Side-chain recognition between a minibinder and HisH

The target was the imidazole glycerol phosphate synthase subunit HisH from Actinomycetes: MRAMETQSTEANSSTATPAEQGAPTVAGGRRPSVALLDYGSGNIRSAQRAIERAGAEVTVTNDPKTVLNADGLLVPGVGAFASCMTGLRKVQGARLIGERLAGGRPVLGICVGMQILFEHGVEFADGAHGSSEIEGAGEWPGTVRRLDAKILPHMGWNTVDTDPAGSQMFDGLPADERFYFVHSYGVQEWELHTDGRTRAPLVHWAQHEDCRFVAAVENGPLWATQFHPEKSGDAGAHLLRNWVKTL

The starting design was a 90-residue minibinder: MSKNTKFLIKSQLYNVLYNIYFKYEEEGIGGSGYTEEIKSIEELKEFLKEVLSEKEYEKIKEKVEERKKEHKDDLDELYELSKDILKLLR

This is the structural model for those sequences.
Amino acid sequence: MRAMETQSTEANSSTATPAEQGAPTVAGGRRPSVALLDYGSGNIRSAQRAIERAGAEVTVTNDPKTVLNADGLLVPGVGAFASCMTGLRKVQGARLIGERLAGGRPVLGICVGMQILFEHGVEFADGAHGSSEIEGAGEWPGTVRRLDAKILPHMGWNTVDTDPAGSQMFDGLPADERFYFVHSYGVQEWELHTDGRTRAPLVHWAQHEDCRFVAAVENGPLWATQFHPEKSGDAGAHLLRNWVKTL
Amino acid sequence: MSKNTKFLIKSQLYNVLYNIYFKYEEEGIGGSGYTEEIKSIEELKEFLKEVLSEKEYEKIKEKVEERKKEHKDDLDELYELSKDILKLLR
């Protein structure tokens, strides 16, 4: 709109709202902008295409100004926790995530992009030196550990235990819907304790063998999934449209 | 400040900022059973007093209690205070 040359006559607002930061868009309506964080964490094409199909304009970038100004930030990730954290640190990704969240600006983490949002990840080093904890971005308490299961990776389609009445992420999806998982590590304990007086994050669980793990979290502007919605067919596309609608 | 208290405050302030940013929808937001949201400076003060010790609250009292109103809209003041508190937690 700037051609619109119109400053609203109601400019009694003392500051521009976040909605005024939306980019001018293609004809027929506003398309939100999504920065897809490029930090060397693996294949991003599927995520890019899926978010574009969900109605957003996607920029693959690690430029801080672009990341901080986008309507949404997508944090992908595959592979090892330590490798993703190394890449994330090189682009100051943990700081950028925290700065967006401190402004109420949406962030979606996928797979290892969810895992690095936790305090720590444990990579087991077989040998006399044992495993060590690696610091994550630390938005939620908890530790990413190898799943306590016989068959790893957990790979394939599986359901997620959700509370559909309270979830924006799963709004409009059947309770028995399936999503695509591929991971050997996950969060098996949710460590943020609430006393019932405050709104808790929505934590959605999945099961592989006798192992339960966090499959998704909704915490205000911060959403994350262990599964890959970009690889989950119509159900994943629906979930991503739900996210893009919050932008 | 204990680790759990820090994450609890952070998580709640993310909710506050998210609700201000998306002015339209409260009925689709959050879990059923916890529908009370922090929507004012006074509610934020009450929350902080409940989760912080007196010593911890004294450290932020100047930013919370003695803060001069700098914006016309109470939601803008809540937004800026929430951001300031989140910066202290980083």

The site combined a target helix end at Ala102 and Gly103 with loops around Glu139, Thr198 and Gly220 and the terminal Leu247. The binder's first helix lay across it, flanked by its second and fourth. All structures and binding effects described here were computed, not measured. Each candidate was made from the best design so far, the incumbent, and compared with it.

The first candidate swapped binder Asn4 to Lys and Arg90 to Lys. Asn4 had hydrogen-bonded to the backbone of target His193, and Arg90 had paired with target Glu139. Adding these swaps was predicted to weaken binding. The candidate could not be placed reliably on the target, so neither swap could be singled out.

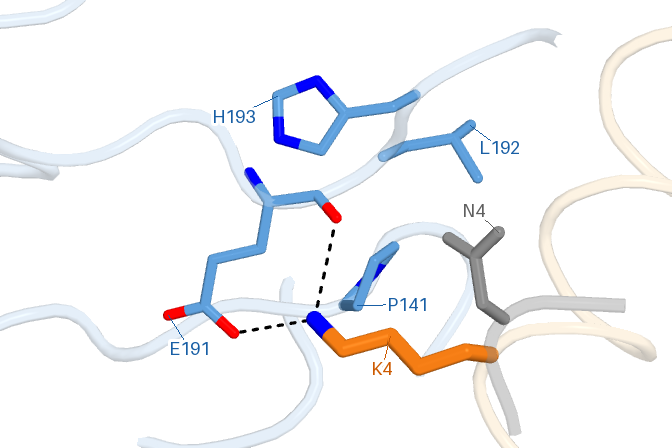
Binder Asn4 (gray) to Lys (orange), with target Pro141, Glu191, Leu192 and His193 (blue). Each close-up shows one of several predicted models, with close polar atoms joined by dashes; the text follows the consensus of the predictions, so the two can differ.

Binder Phe7 to Ile replaced a ring lying against target Glu119, Glu139, Trp140 and Pro141. Compared with the incumbent, this candidate showed a large loss of predicted affinity. No dependable pose emerged, but a smaller, branched side chain probably could not cover the surface that the flat ring had.

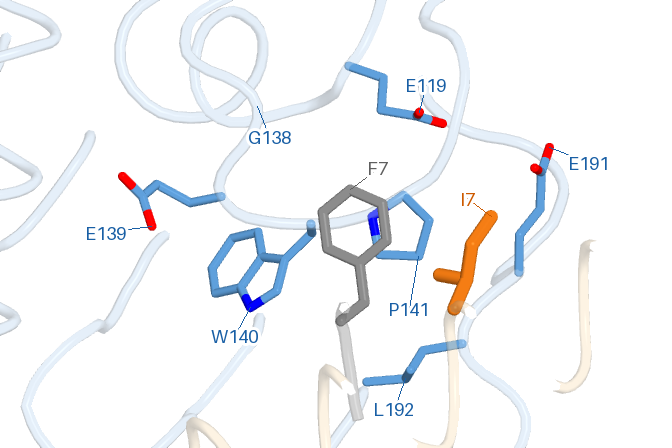
Binder Phe7 to Ile, overlaid on the earlier pose, with target Glu119, Glu139, Trp140 and Pro141.

Binder Gln12 to His changed a residue that touched target Thr198 and hydrogen-bonded to the Arg199 backbone. The computed verdict was that binding worsened. The pose was again uncertain; perhaps the short, rigid imidazole could not reproduce the glutamine's contacts.

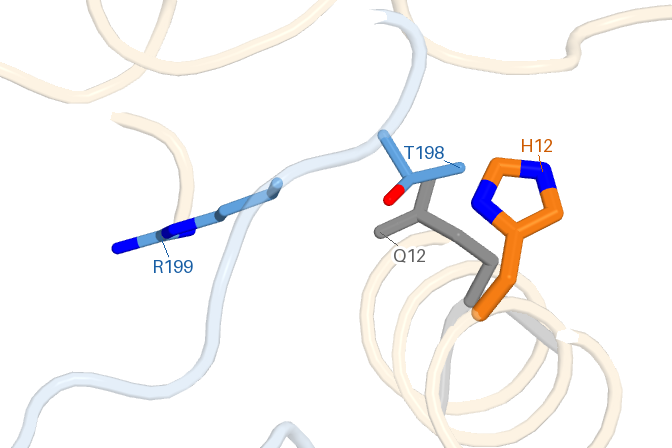
Binder Gln12 to His, with target Thr198 and Arg199.

The next candidate swapped binder Glu25 to Lys in the first helix and Val51 to Lys in the second, where neither residue had made lasting target contact. With both in place, predicted binding rose, and this became the incumbent. In a shifted pose, Lys25 hydrogen-bonded to the backbone of target Leu247, despite the target's positive Arg30 nearby, and Lys51 formed a salt bridge with target Asp195. Either new attachment, or both, could have supplied the gain.

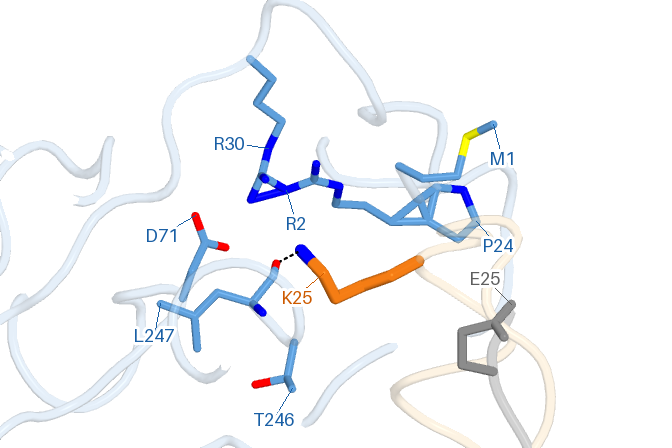
Binder Glu25 to Lys, the old binder overlaid on the new pose, with target Arg30, Thr246 and Leu247.

Binder Tyr34 to Trp enlarged a second-helix residue that by then had no stable hold on the target. The model returned impaired binding. The tryptophan found no partner either, while the pose moved and binder Glu37 lost its salt bridge to target Arg199. The effect was presumably indirect.

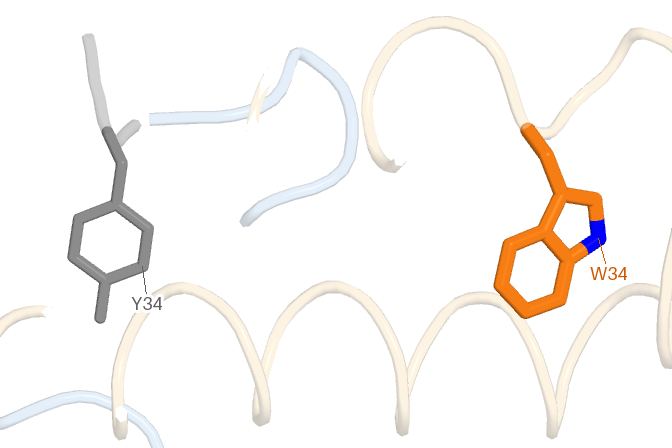
Binder Tyr34 to Trp, the old binder overlaid on the new pose, with no target residue near enough to draw.

Binder Leu17 to Met altered a first-helix contact with target Ala102. Adding this swap was expected to tighten binding, and it was kept. Methionine reached both Ala102 and Gly103, and as the pose adjusted, binder Tyr79 gained a hydrogen bond to the backbone of target Glu99. A flexible, unbranched chain probably fitted this helix end better. The Glu37 salt bridge vanished here too, so its loss alone hardly explained the previous result.

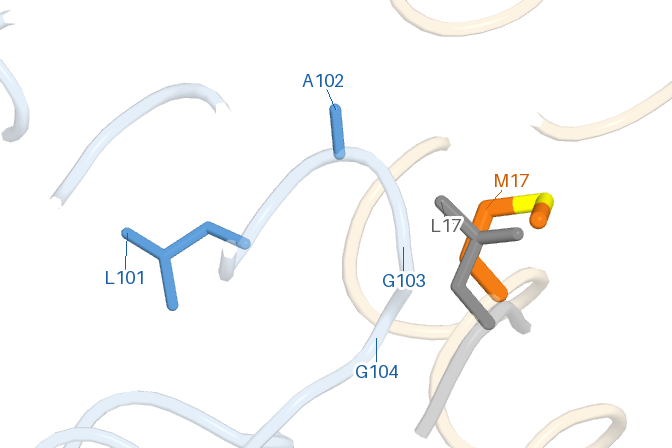
Binder Leu17 to Met, with target Leu101 through Gly104.

Binder Gln12 to Asp came with Asp73 to Asn. Gln12 had rested on target Thr198, whereas Asp73, in a loop, had no persistent contact. Relative to the incumbent, the candidate lost predicted affinity. Asp12 hydrogen-bonded to Thr198 but sat near target Asp195, and binder Asn4 and Asn15 lost their bonds to the target backbone. Repulsion between the carboxylates was a plausible cause, though the swaps were not separated.

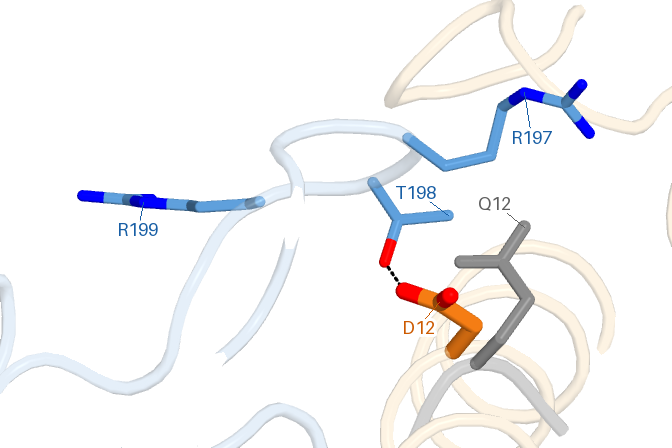
Binder Gln12 to Asp, with target Arg197, Thr198 and Arg199.

Binder Lys25 to Phe replaced the side chain that lay against target Leu247 and bonded to its backbone. The verdict was poorer predicted binding. The ring made no lasting contact, and binder Tyr21 slipped off target Gly104 and Pro106. Phenylalanine has no side-chain donor, which likely mattered beside the target's carboxyl terminus.

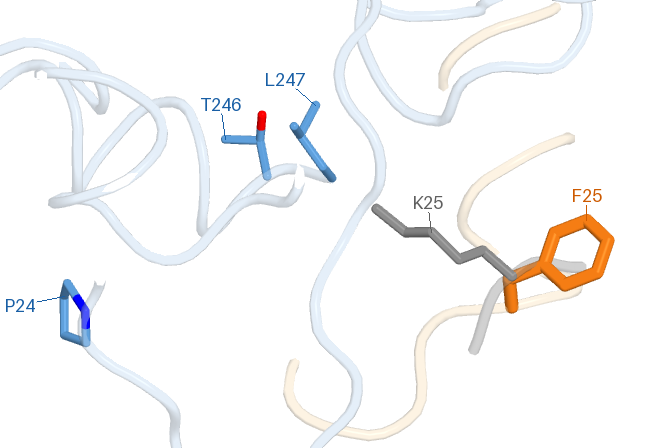
Binder Lys25 to Phe, with target Pro24, Thr246 and Leu247.

Binder Glu50 to Gln neutralized a second-helix residue that paired with target Arg197 but also lay near target Asp195. With the amide in place, modelled binding fell. Gln50 only grazed Arg197, suggesting that the salt bridge had been worth more than any relief from repulsion.

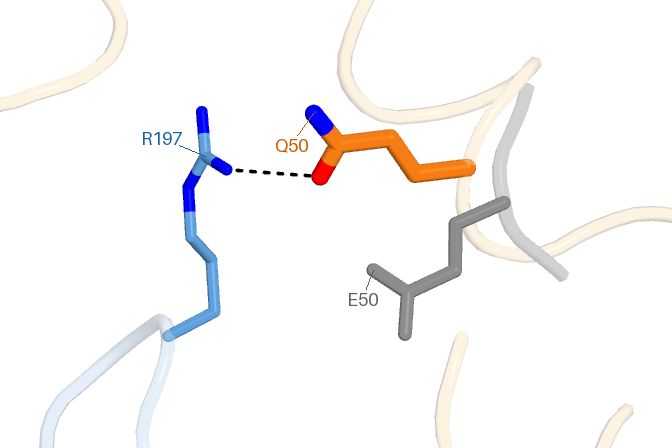
Binder Glu50 to Gln, with target Arg197.

Binder Lys25 to Tyr changed the contact with target Leu247 again. The model indicated impaired binding. Despite its hydroxyl, tyrosine did not engage the target, and binder Tyr21 lost the same packing as with phenylalanine. The position appeared to suit a flexible, positive side chain better than a ring.

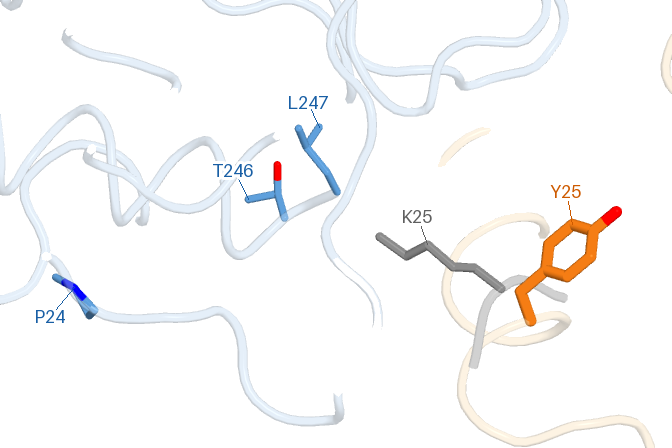
Binder Lys25 to Tyr, with target Pro24, Thr246 and Leu247.

Another candidate swapped binder Ser11 to Asp and Tyr79 to Phe. Ser11 had hydrogen-bonded to target Asn219, while Tyr79, in the fourth helix, had bonded to the target's Glu99 backbone and covered Ala102 and Gly103. Adding the pair was predicted to make binding much weaker. Asp11 kept the Asn219 bond and touched target Leu192, but Phe79 retained only Gly103, and binder Asn4 and Asn15 lost their backbone partners. Partial burial of a charge and removal of the hydroxyl may both have contributed.

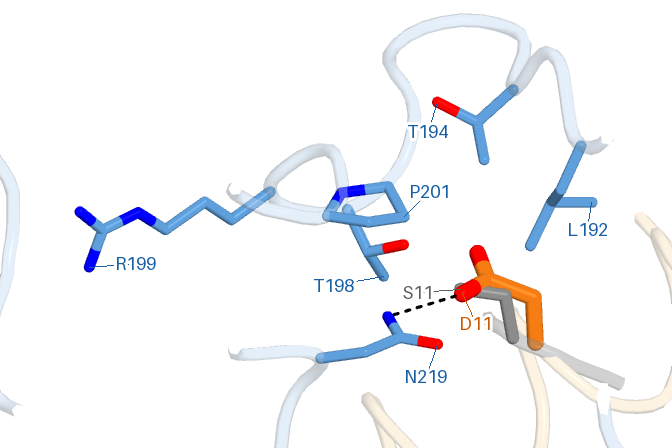
Binder Ser11 to Asp, with target Leu192, Thr194 and Asn219.

Binder Gln12 to Tyr put a large ring where glutamine had touched target Thr198. Against the incumbent, this candidate showed a gain in predicted affinity and took its place. Tyr12 lay against target Arg197 and Thr198, and binder Asn15 and Phe47 gained packing on the same loop, although Asn4 and Lys25 gave up their bonds to target His193 and Leu247. Tyrosine probably offered more reach and surface than histidine, without aspartate's charge.

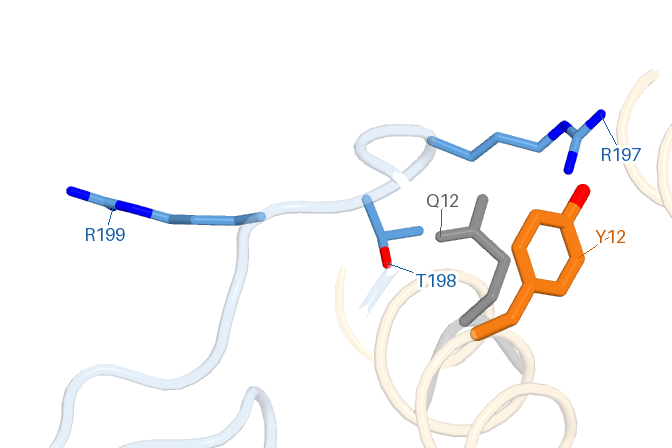
Binder Gln12 to Tyr, with target Arg197, Thr198 and Arg199.

Binder Asn15 to Gln was combined with Tyr21 to Arg. Asn15 had touched target Thr198 and bonded to the Gly220 backbone; Tyr21 had spanned target Gly104, Arg105 and Pro106 and bonded to the Leu247 backbone. With these swaps in place, computed binding dropped. Gln15 kept the Gly220 bond, while Arg21 bonded to the backbone of target Thr246 but approached the positive Arg105. Repulsion and reduced packing were possible causes.

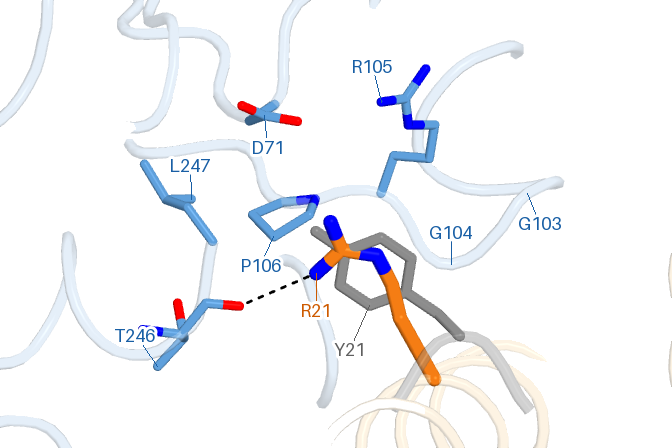
Binder Tyr21 to Arg, with target Arg105, Pro106 and Thr246.

Binder Asn15 to Gln was then paired with Tyr79 to Phe, changing the residues bonded to the backbones of target Gly220 and Glu99, respectively. The predicted verdict was worse binding. Both bonds disappeared: Gln15 merely rested on target Thr198, and Phe79 scarcely reached target Gly103. The lost bonds probably mattered, but neither swap was tested alone.

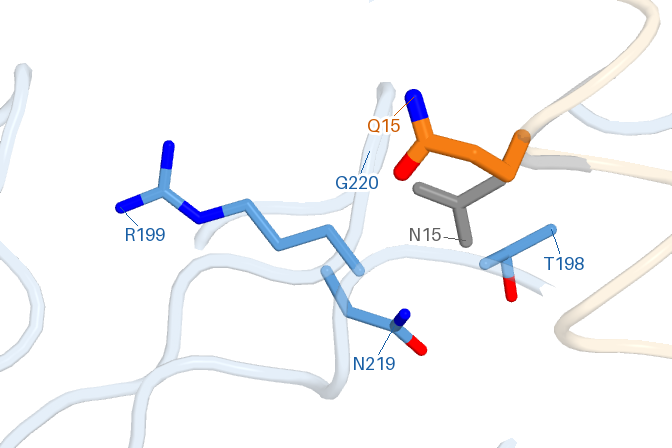
Binder Asn15 to Gln, with target Thr198, Arg199, Asn219 and Gly220.

Binder Tyr21 to Arg, by itself, removed the ring lying across target Gly104 to Pro106. The model again reported impaired binding. Arg21 touched Gly104 and Pro106 but lost the Arg105 packing and the Leu247 bond. New bonds from binder Glu36 and Lys39 to the target backbone apparently did not compensate.

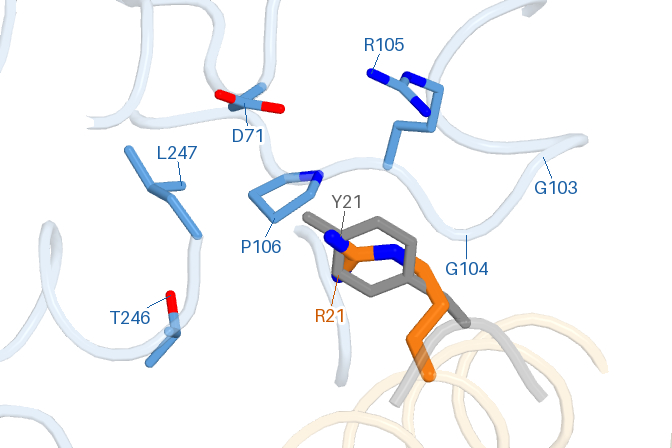
Binder Tyr21 to Arg, with target Gly104, Arg105, Pro106 and Leu247.

The best design carried Gln12 to Tyr, Leu17 to Met, Glu25 to Lys and Val51 to Lys. It had a confidently modelled interface and was predicted to bind far better than the start: MSKNTKFLIKSYLYNVMYNIYFKYKEEGIGGSGYTEEIKSIEELKEFLKEKLSEKEYEKIKEKVEERKKEHKDDLDELYELSKDILKLLR

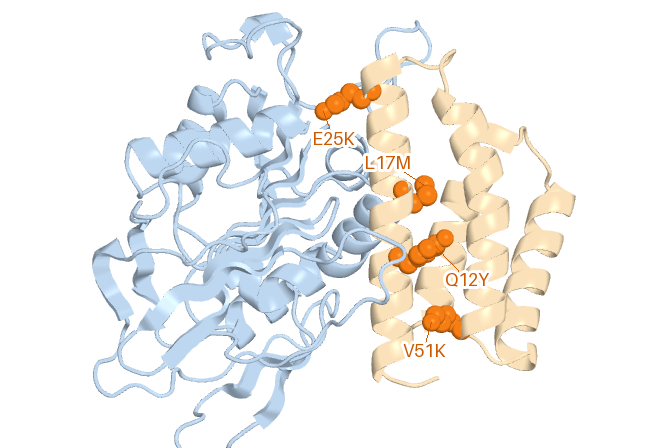
The final complex, with the target pale blue, the binder pale orange and the changed side chains as orange spheres.

The predictions favored a binder whose first helix presented broad side chains: Phe7 against target Trp140 and Pro141, Tyr12 on Arg197 and Thr198, a flexible Met17 over Ala102 and Gly103, and Tyr21 across Gly104 to Pro106. Binder Tyr14 and Tyr18 lay against target Pro221 but were never varied. Neutral hydrogen-bonding groups at binder Ser11, Asn15 and Tyr79 seemed worth keeping, on the evidence of paired swaps.

Around this core, the predictions favored complementary charges, with binder Lys25 at the target's carboxyl terminus, and Glu50 and Lys51 facing target Arg197 and Asp195. They disfavored isoleucine at binder position 7, histidine or probably aspartate at 12, arginine at 21, aromatic rings at 25, tryptophan at 34 and a neutral amide at 50.